Fitting a minibinder to the acetolactate synthase small subunit

An arginine on a loop beside two helices marks this site on the acetolactate synthase small subunit from Clostridia. A 72-residue minibinder faces it with a sheet of five strands.

Target: MSNDINQQFAVSIIVSNQSGTLTRISSLFSQRNFNIDSFTCGVTNNPEVSRMTITATGDVNKKEQLLKQITKLYDVKKVELMTCENTILRELLIAKVNAKGESLQTILDAANVFRSKVVDMSPESVCIEMTGESSKLNAFLTYIAPYGILEYCRTGLIAVERGSKCLYGVK

Starting binder: SKVEFEYFPGPESNVAIMRRGNGEILLVMKDGDDVAFIMERDEKTGKTTIREISFEEFDEILEEMREAYNAQ

In silico complex, binder last:
């Protein structure tokens, strides 16, 4: 019996715009016992490819082999492990929060401190739109939780390397 | 006053929240590469103040909070 050492990591993947590519990549993570924590996919400035950002948790000793297997897929053009030191990481949050009575001013003050936007107001609730790193979003949710979170949605991280280096194509 | 931390995710944290036993809340945050803020709130009165701080002041406050957390 062995205890695997599980760690979270982020990877950027450039894929061709072909049907079924997303399914093949996600299936490979699942088949290898990696839990996908977040998954984003979007178009790029190159119309032939899309960019995925995947955060996942799994056995650190098996991560390198997983990445090699992803690279071998026909539709995968590039795979890069992202490190925090040289990467811009951002996520969008929209949170619906209880705004009854005295809570409203507290929520508005928090939104200001977190440099977020009120994007909807109703008699009983407000919606706050926020972007940032995961720690910022987590702190906001922790801070407002006592006042009542009605629901929220988070996109998952997107990742871009700092500087002039490009993951795929020209500088 | 007893110091309790509501959120302090680790030594590289860009945000920390501290609740003091007298009802004071202190929140400090570095948002990206360009700005840091401190919020002070008195839960008894509901009064909240927010001001921009330097990255150097952020580091000092975060270290003081870390020291208080570790002294528990």
């Amino acid at each position: 019996m062995s205890n695997d050492i599980n760690q979270q990591f982020a990877v950027s993947i450039i894929v061709s715009n072909q049907s079924g590519t997303l399914t093949r990549i996600s299936s490979l993570f699942s088949q290898r016992n990696f839990n996908i924590d977040s998954f984003t996919c979007g178009v790029t400035n190159n119309p032939e490819v899309s960019r995925m950002t995947i955060t996942a948790t799994g056995d650190v000793n098996k991560k390198e082999q997983l990445l090699k297997q992803i690279t071998k897929l026909y539709d995968v053009k590039k795979v890069e492990l992202m490190t925090c030191e040289n990467t811009i990481l951002r996520e969008l949050l929209i949170a619906k929060v209880n705004a009854k009575g005295e809570s409203l001013q507290t929520i508005l003050d928090a939104a200001n401190v977190f440099r977020s936007k009120v994007v909807d107001m109703s008699p009983e609730s407000v919606c706050i739109e926020m972007t940032g790193e995961s720690s910022k979003l987590n702190a906001f949710l922790t801070y407002i939780a006592p006042y009542g979170i009605l629901e929220y949605c988070r996109t998952g991280l997107i990742a871009v390397e700092r500087g002039s280096k490009c993951l795929y194509g020209v500088k | 006053s007893k110091v309790e931390f509501e959120y302090f995710p680790g030594p590289e944290s860009n945000v920390a929240i501290m609740r003091r036993g007298n009802g004071e809340i202190l929140l400090v945050m570095k948002d990206g590469d360009d700005v840091a803020f401190i919020m002070e709130r008195d839960e008894k009165t509901g009064k909240t103040t927010i001001r921009e701080i330097s990255f150097e002041e952020f580091d000092e406050i975060l270290e003081e909070m870390r020291e208080a957390y570790n002294a528990q």

All structures and binding changes here are computed predictions rather than measurements. Each design mutates the running best, initially the starting binder. Below, residues numbered up to 72 are the binder's, and higher numbers are the target's.

Problem: Binder I25, on strand 3, grazes target Y143, and loop residue E43 grazes Y147. Does I25→T + E43→D strengthen or weaken the complex?

Solution: It strengthens the predicted complex and becomes the running best. T25 still grazes Y143, while D43 has no steady partner. L27 and F37 gain packing against V113, though F37 leaves R115 and R41 loses its hydrogen bond to T106. These contacts neither explain the gain nor single out one mutation.

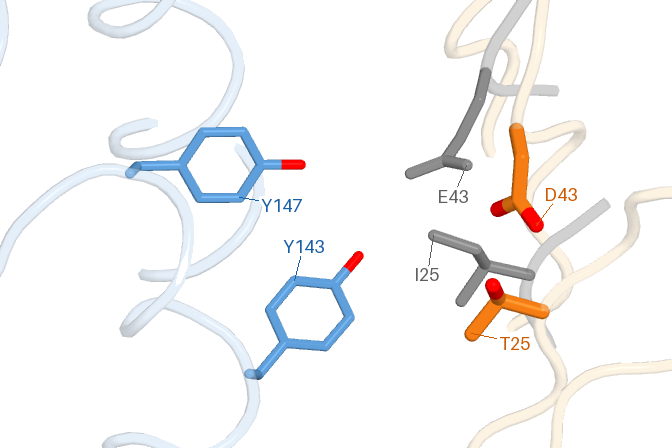
I25→T + E43→D near Y143 and Y147, with old side chains gray, new ones orange and target residues blue. These views use one predicted model apiece and draw its polar contacts as dashes; the text counts only contacts that most of the models share.

Problem: I50, on strand 5, rests against target V113. Is I50→S neutral for binding?

Solution: Yes, it is predicted to be about neutral, so the running best stays. Serine only brushes V113, and L27 loses that contact, while R41 gains contacts with Y143 and Y147. A large hydrophobic side chain seems dispensable at position 50.

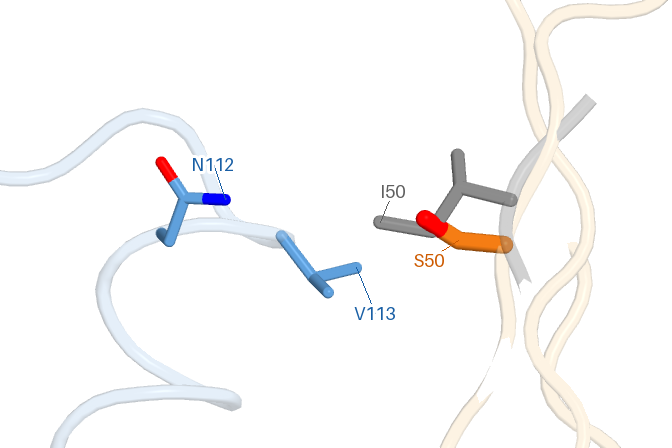
I50→S beside target N112 and V113.

Problem: I17, on strand 2, packs against A139 and Y143, and M39, on strand 4, against V113 and Y143. How does I17→L + M39→K affect binding strength?

Solution: Predicted strength falls sharply, and the binder cannot be placed reliably. Putting lysine's charge in a hydrophobic patch is a plausible cause, though leucine's different shape may contribute.

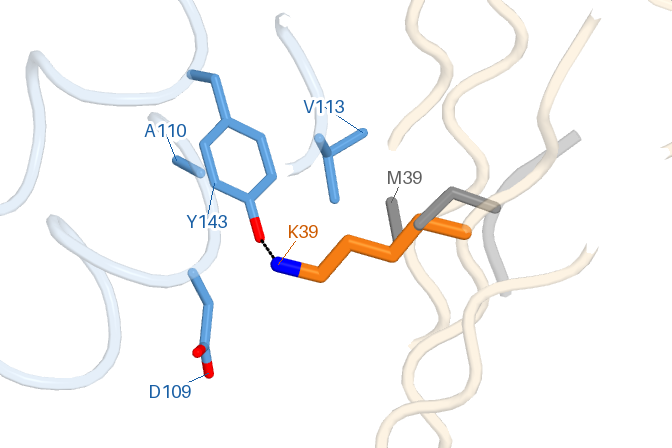
M39→K among target D109, A110, V113 and Y143.

Problem: I17 lies against A139 and Y143, while D31, on strand 3, forms salt bridges with R115 and K136. Does I17→A + D31→E tighten or loosen the complex?

Solution: It greatly loosens the modelled complex, leaving no trustworthy arrangement. Alanine may leave a cavity, and glutamate, though still negative, may be too long for the paired salt bridges.

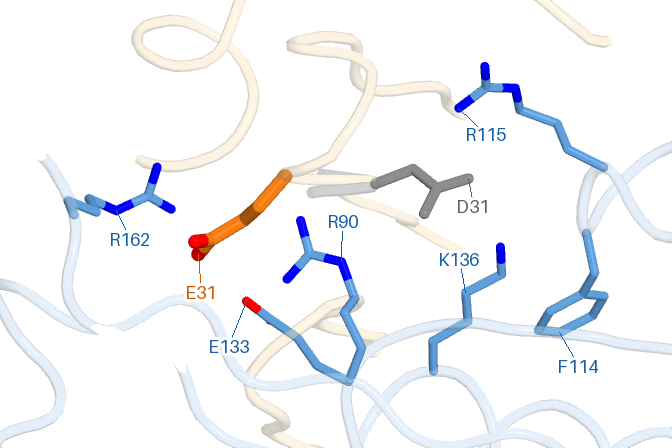
D31→E overlaid on the earlier pose, near target F114, R115 and K136.

Problem: On strand 1, E6 grazes T142. Y7 hydrogen-bonds to the S135 backbone and packs against S135, N138, A139 and T142. Is E6→D + Y7→H a neutral change?

Solution: No, it is predicted to be highly detrimental, with no dependable binding geometry. Histidine may fit this helix surface poorly, but aspartate also tends to destabilize strands, so the cause remains open.

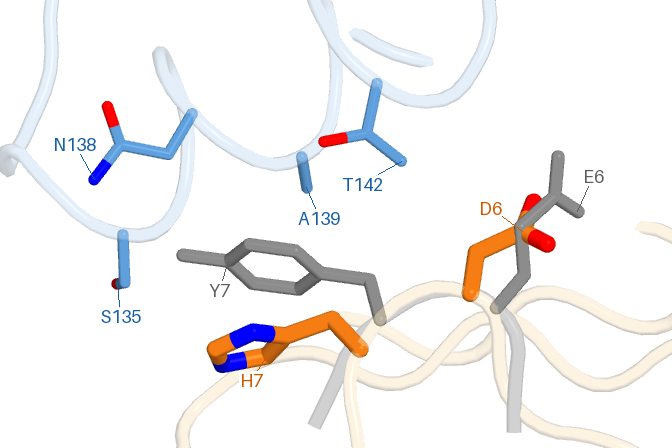
E6→D + Y7→H near target S135, N138, A139 and T142.

Problem: S13, on strand 2, brushes S135, and I50 rests against V113. What does S13→T + I50→V do to binding strength?

Solution: Predicted strength increases, and both mutations carry forward. T13 and V50 touch those same partners only lightly, V15 gains packing against K136, and L27 loses V113. Threonine and valine both suit strands, so a steadier sheet is possible, but the contacts offer no clear explanation.

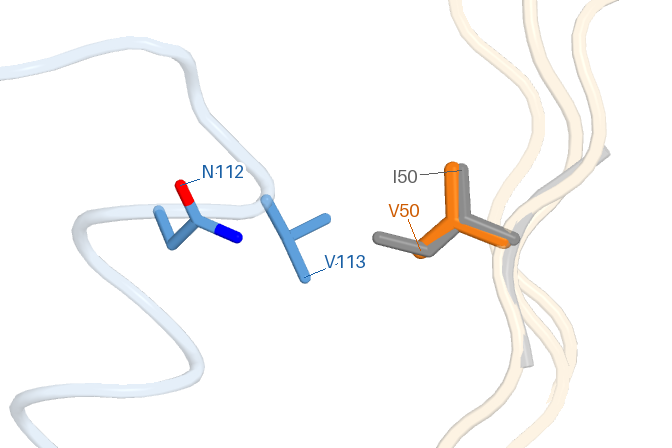
I50→V beside target N112 and V113.

Problem: Y7 lies along the target helix from S135 to T142, and loop residue D34 forms a salt bridge with R115. Does Y7→W + D34→E strengthen or weaken the complex?

Solution: It weakens the predicted complex. E34 keeps the salt bridge, and W7 still meets N138, A139 and T142, but its contacts with S135 are gone. V15 also loses K136, and M39 loses Y143. The larger ring may unsettle nearby packing, although its effect is not isolated.

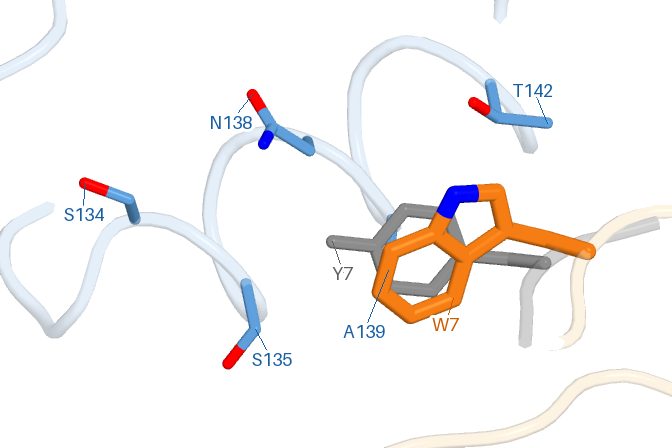
Y7→W near target S135, N138, A139 and T142.

Problem: E6 skims T142, while D31 pairs with R115 and K136. Is E6→V + D31→S neutral for binding?

Solution: No, predicted binding is far worse, and no reliable pose emerges. Serine cannot balance two positive neighbors, which makes the lost aspartate the likelier cause, though valine may contribute.

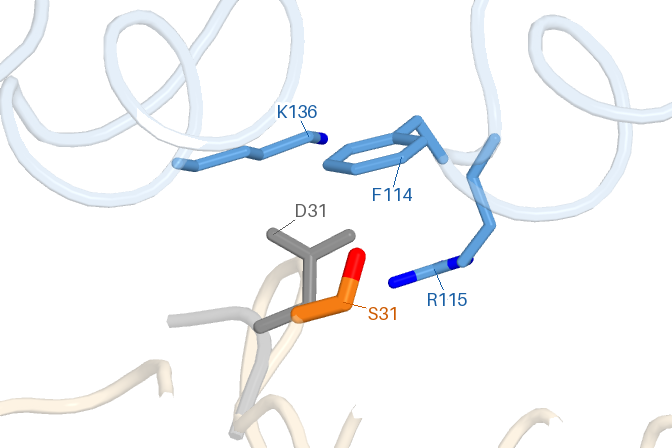
D31→S overlaid on the earlier pose, with target F114, R115 and K136.

Problem: L27, on strand 3, sits against target F114. What is the impact of L27→Q on binding strength?

Solution: Computed strength drops steeply, and the binder's placement becomes uncertain. Glutamine is close to leucine in size, so the likely trouble is a polar amide facing an aromatic ring that offers it no good hydrogen bond.

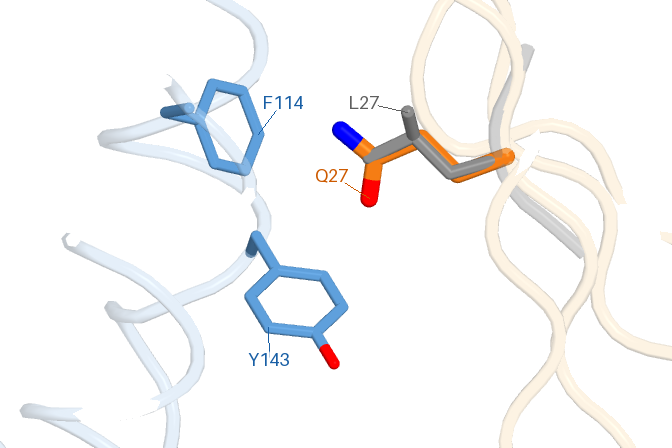
L27→Q overlaid on the earlier pose, with target F114 and Y143.

Problem: V15, on strand 2, nestles against S135, K136 and A139. Does V15→Y make the complex stronger or weaker?

Solution: Much weaker, the prediction says. Y15 packs against S135, N138 and A139 and hydrogen-bonds to T142, but the binder shifts. Despite new contacts from I17, R19 and T25, Y7 loses its S135 hydrogen bond and its packing with N138 and A139. Tyrosine probably needs more room than this spot offers.

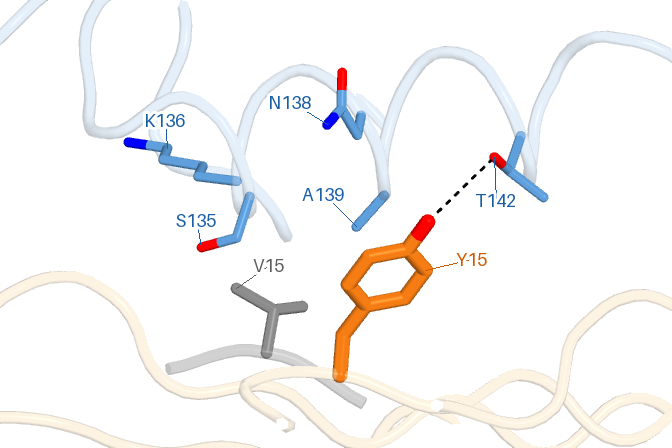
V15→Y among target S135, K136, N138, A139 and T142.

Problem: V15 contacts S135, K136 and A139, and V35, on strand 4, leans on R115. Is V15→E + V35→N a neutral change?

Solution: No, it is predicted to be very harmful, with no credible docking arrangement. Even near K136, glutamate may be costly to bury, and asparagine gives up a nonpolar contact. Either could be responsible.

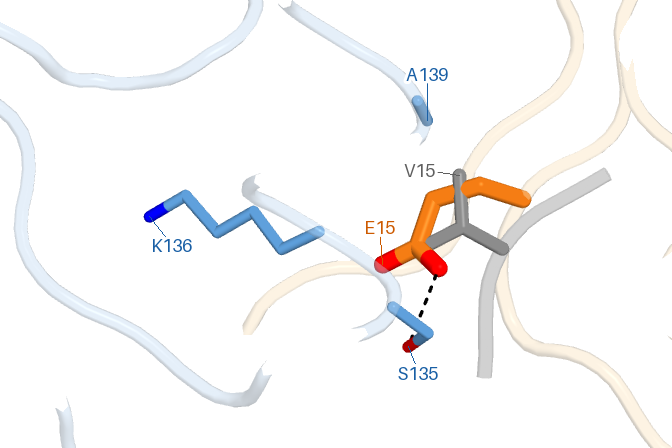
V15→E beside target S135, K136 and A139.

Problem: Y7 hydrogen-bonds to the S135 backbone and packs against S135, N138, A139 and T142. How does Y7→T alter binding strength?

Solution: Predicted strength increases, giving a new running best. T7 makes no lasting target contact, but the binder shifts and neighboring F8 takes over the same helix surface. N14 loses its hydrogen bond to E133, and V15 keeps only A139. Removing one ring apparently lets the next settle in, which tryptophan or histidine at position 7 may not allow.

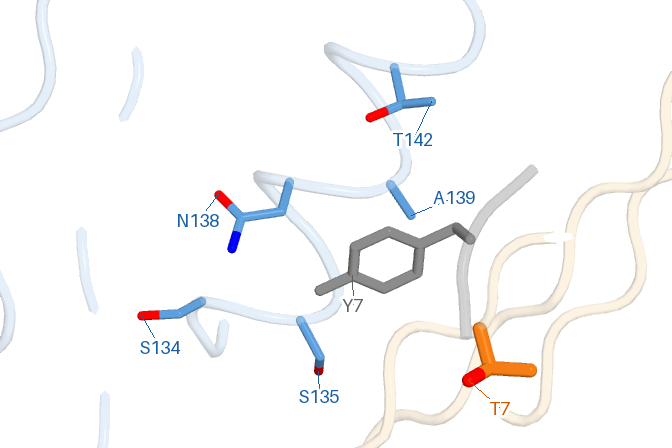
Y7→T near target S135, N138, A139 and T142.

Problem: In the shifted pose, loop residue D43 hydrogen-bonds to target Y147. Does D43→P strengthen or weaken the complex?

Solution: It does neither appreciably in the prediction, and the running best keeps D43. Proline has no steady target contact, and R41 stops packing against T106. These contacts seem to contribute little, perhaps because water can replace them.

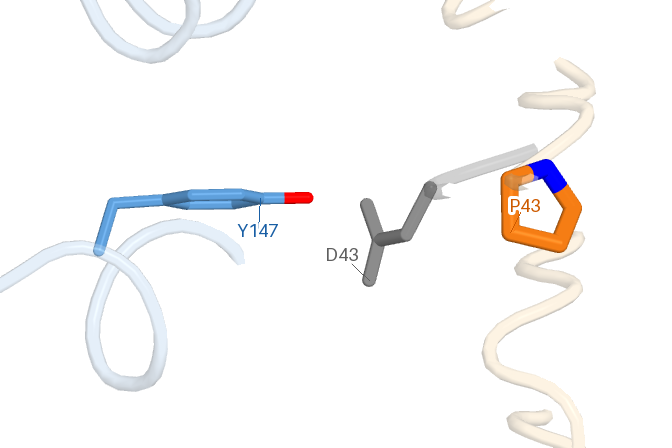
D43→P beside target Y147.

Problem: Loop residue G10 grazes E133 and S135, while M39 packs against V113 and Y143. Is G10→S + M39→Q neutral for binding?

Solution: No, modelled binding is far worse. S10 hydrogen-bonds to E133, and Q39 to Y143 and the backbones of T106 and A110. However, packing at position 39 moves to D109 and A110, F8 loses S135, P11 loses C84, and T13 loses its backbone bond to E133. The new polar contacts may not repay the lost packing, and either mutation could contribute.

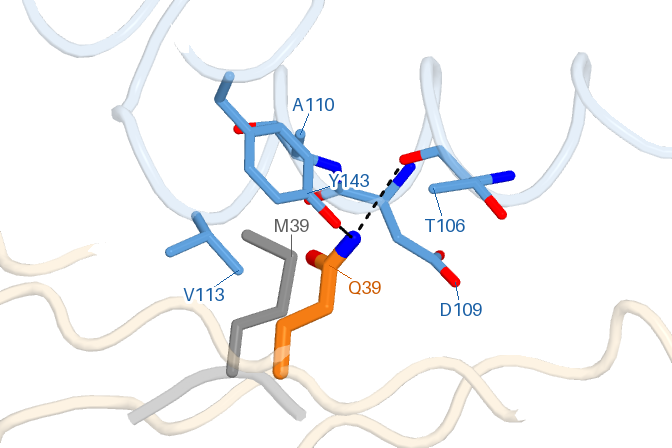
M39→Q among target T106, D109, A110, V113 and Y143.

Problem: G10 lightly touches E133 and S135, and V35 now only brushes R115. What effect does G10→S + V35→P have on binding strength?

Solution: Predicted strength decreases. S10 has no steady partner, and the P35 backbone hydrogen-bonds to R115. The binder shifts, restoring the bond from N14 to E133 but pulling F8 off S135, N138 and A139. Proline may distort strand 4, or the loop may need glycine's flexibility, since both designs with S10 disturb F8.

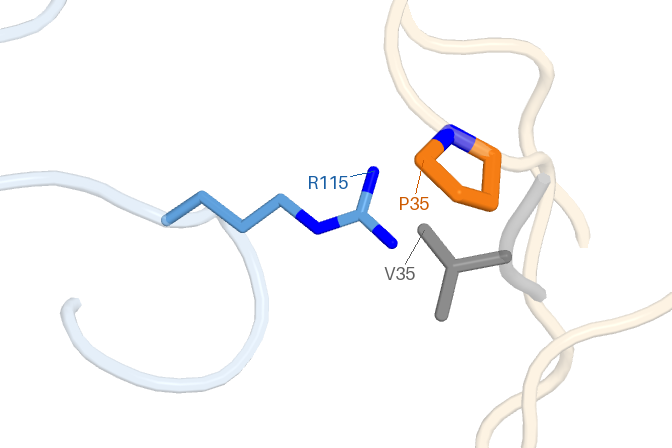
V35→P beside target R115.

The overall best design carries Y7→T + S13→T + I25→T + E43→D + I50→V. It is predicted to bind far better than the start, with a confidently modelled interface.

Final binder: SKVEFETFPGPETNVAIMRRGNGETLLVMKDGDDVAFIMERDDKTGKTTVREISFEEFDEILEEMREAYNAQ

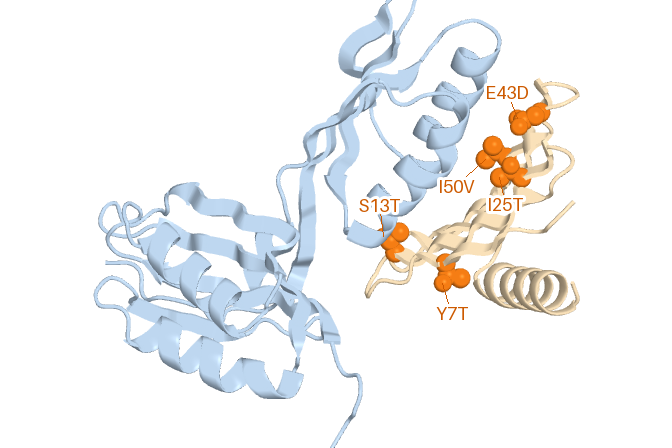
The final complex, with the target pale blue, the binder pale orange and side chains that differ from the start as orange spheres.

The predictions favor a hydrophobic center, with binder I17, L27, M29 and M39 covering target V113, F114, A139 and Y143. Beside it they favor a compact valine at 15 and an aromatic ring along S135 to T142, best supplied by F8 with a small threonine at 7. Acidic side chains meet the target's positive charges: D31 pairs with R115 and K136, and E12 with R90 and R162, while the T13 backbone bonds to E133 and S135.

Positions 43 and 50 appear more forgiving. The clearest things to avoid are a polar side chain at 27 and a bulky one at 15. Paired mutations also suggest keeping 15 and 39 nonpolar, preserving G10, I17 and D31, and leaving proline out of position 35.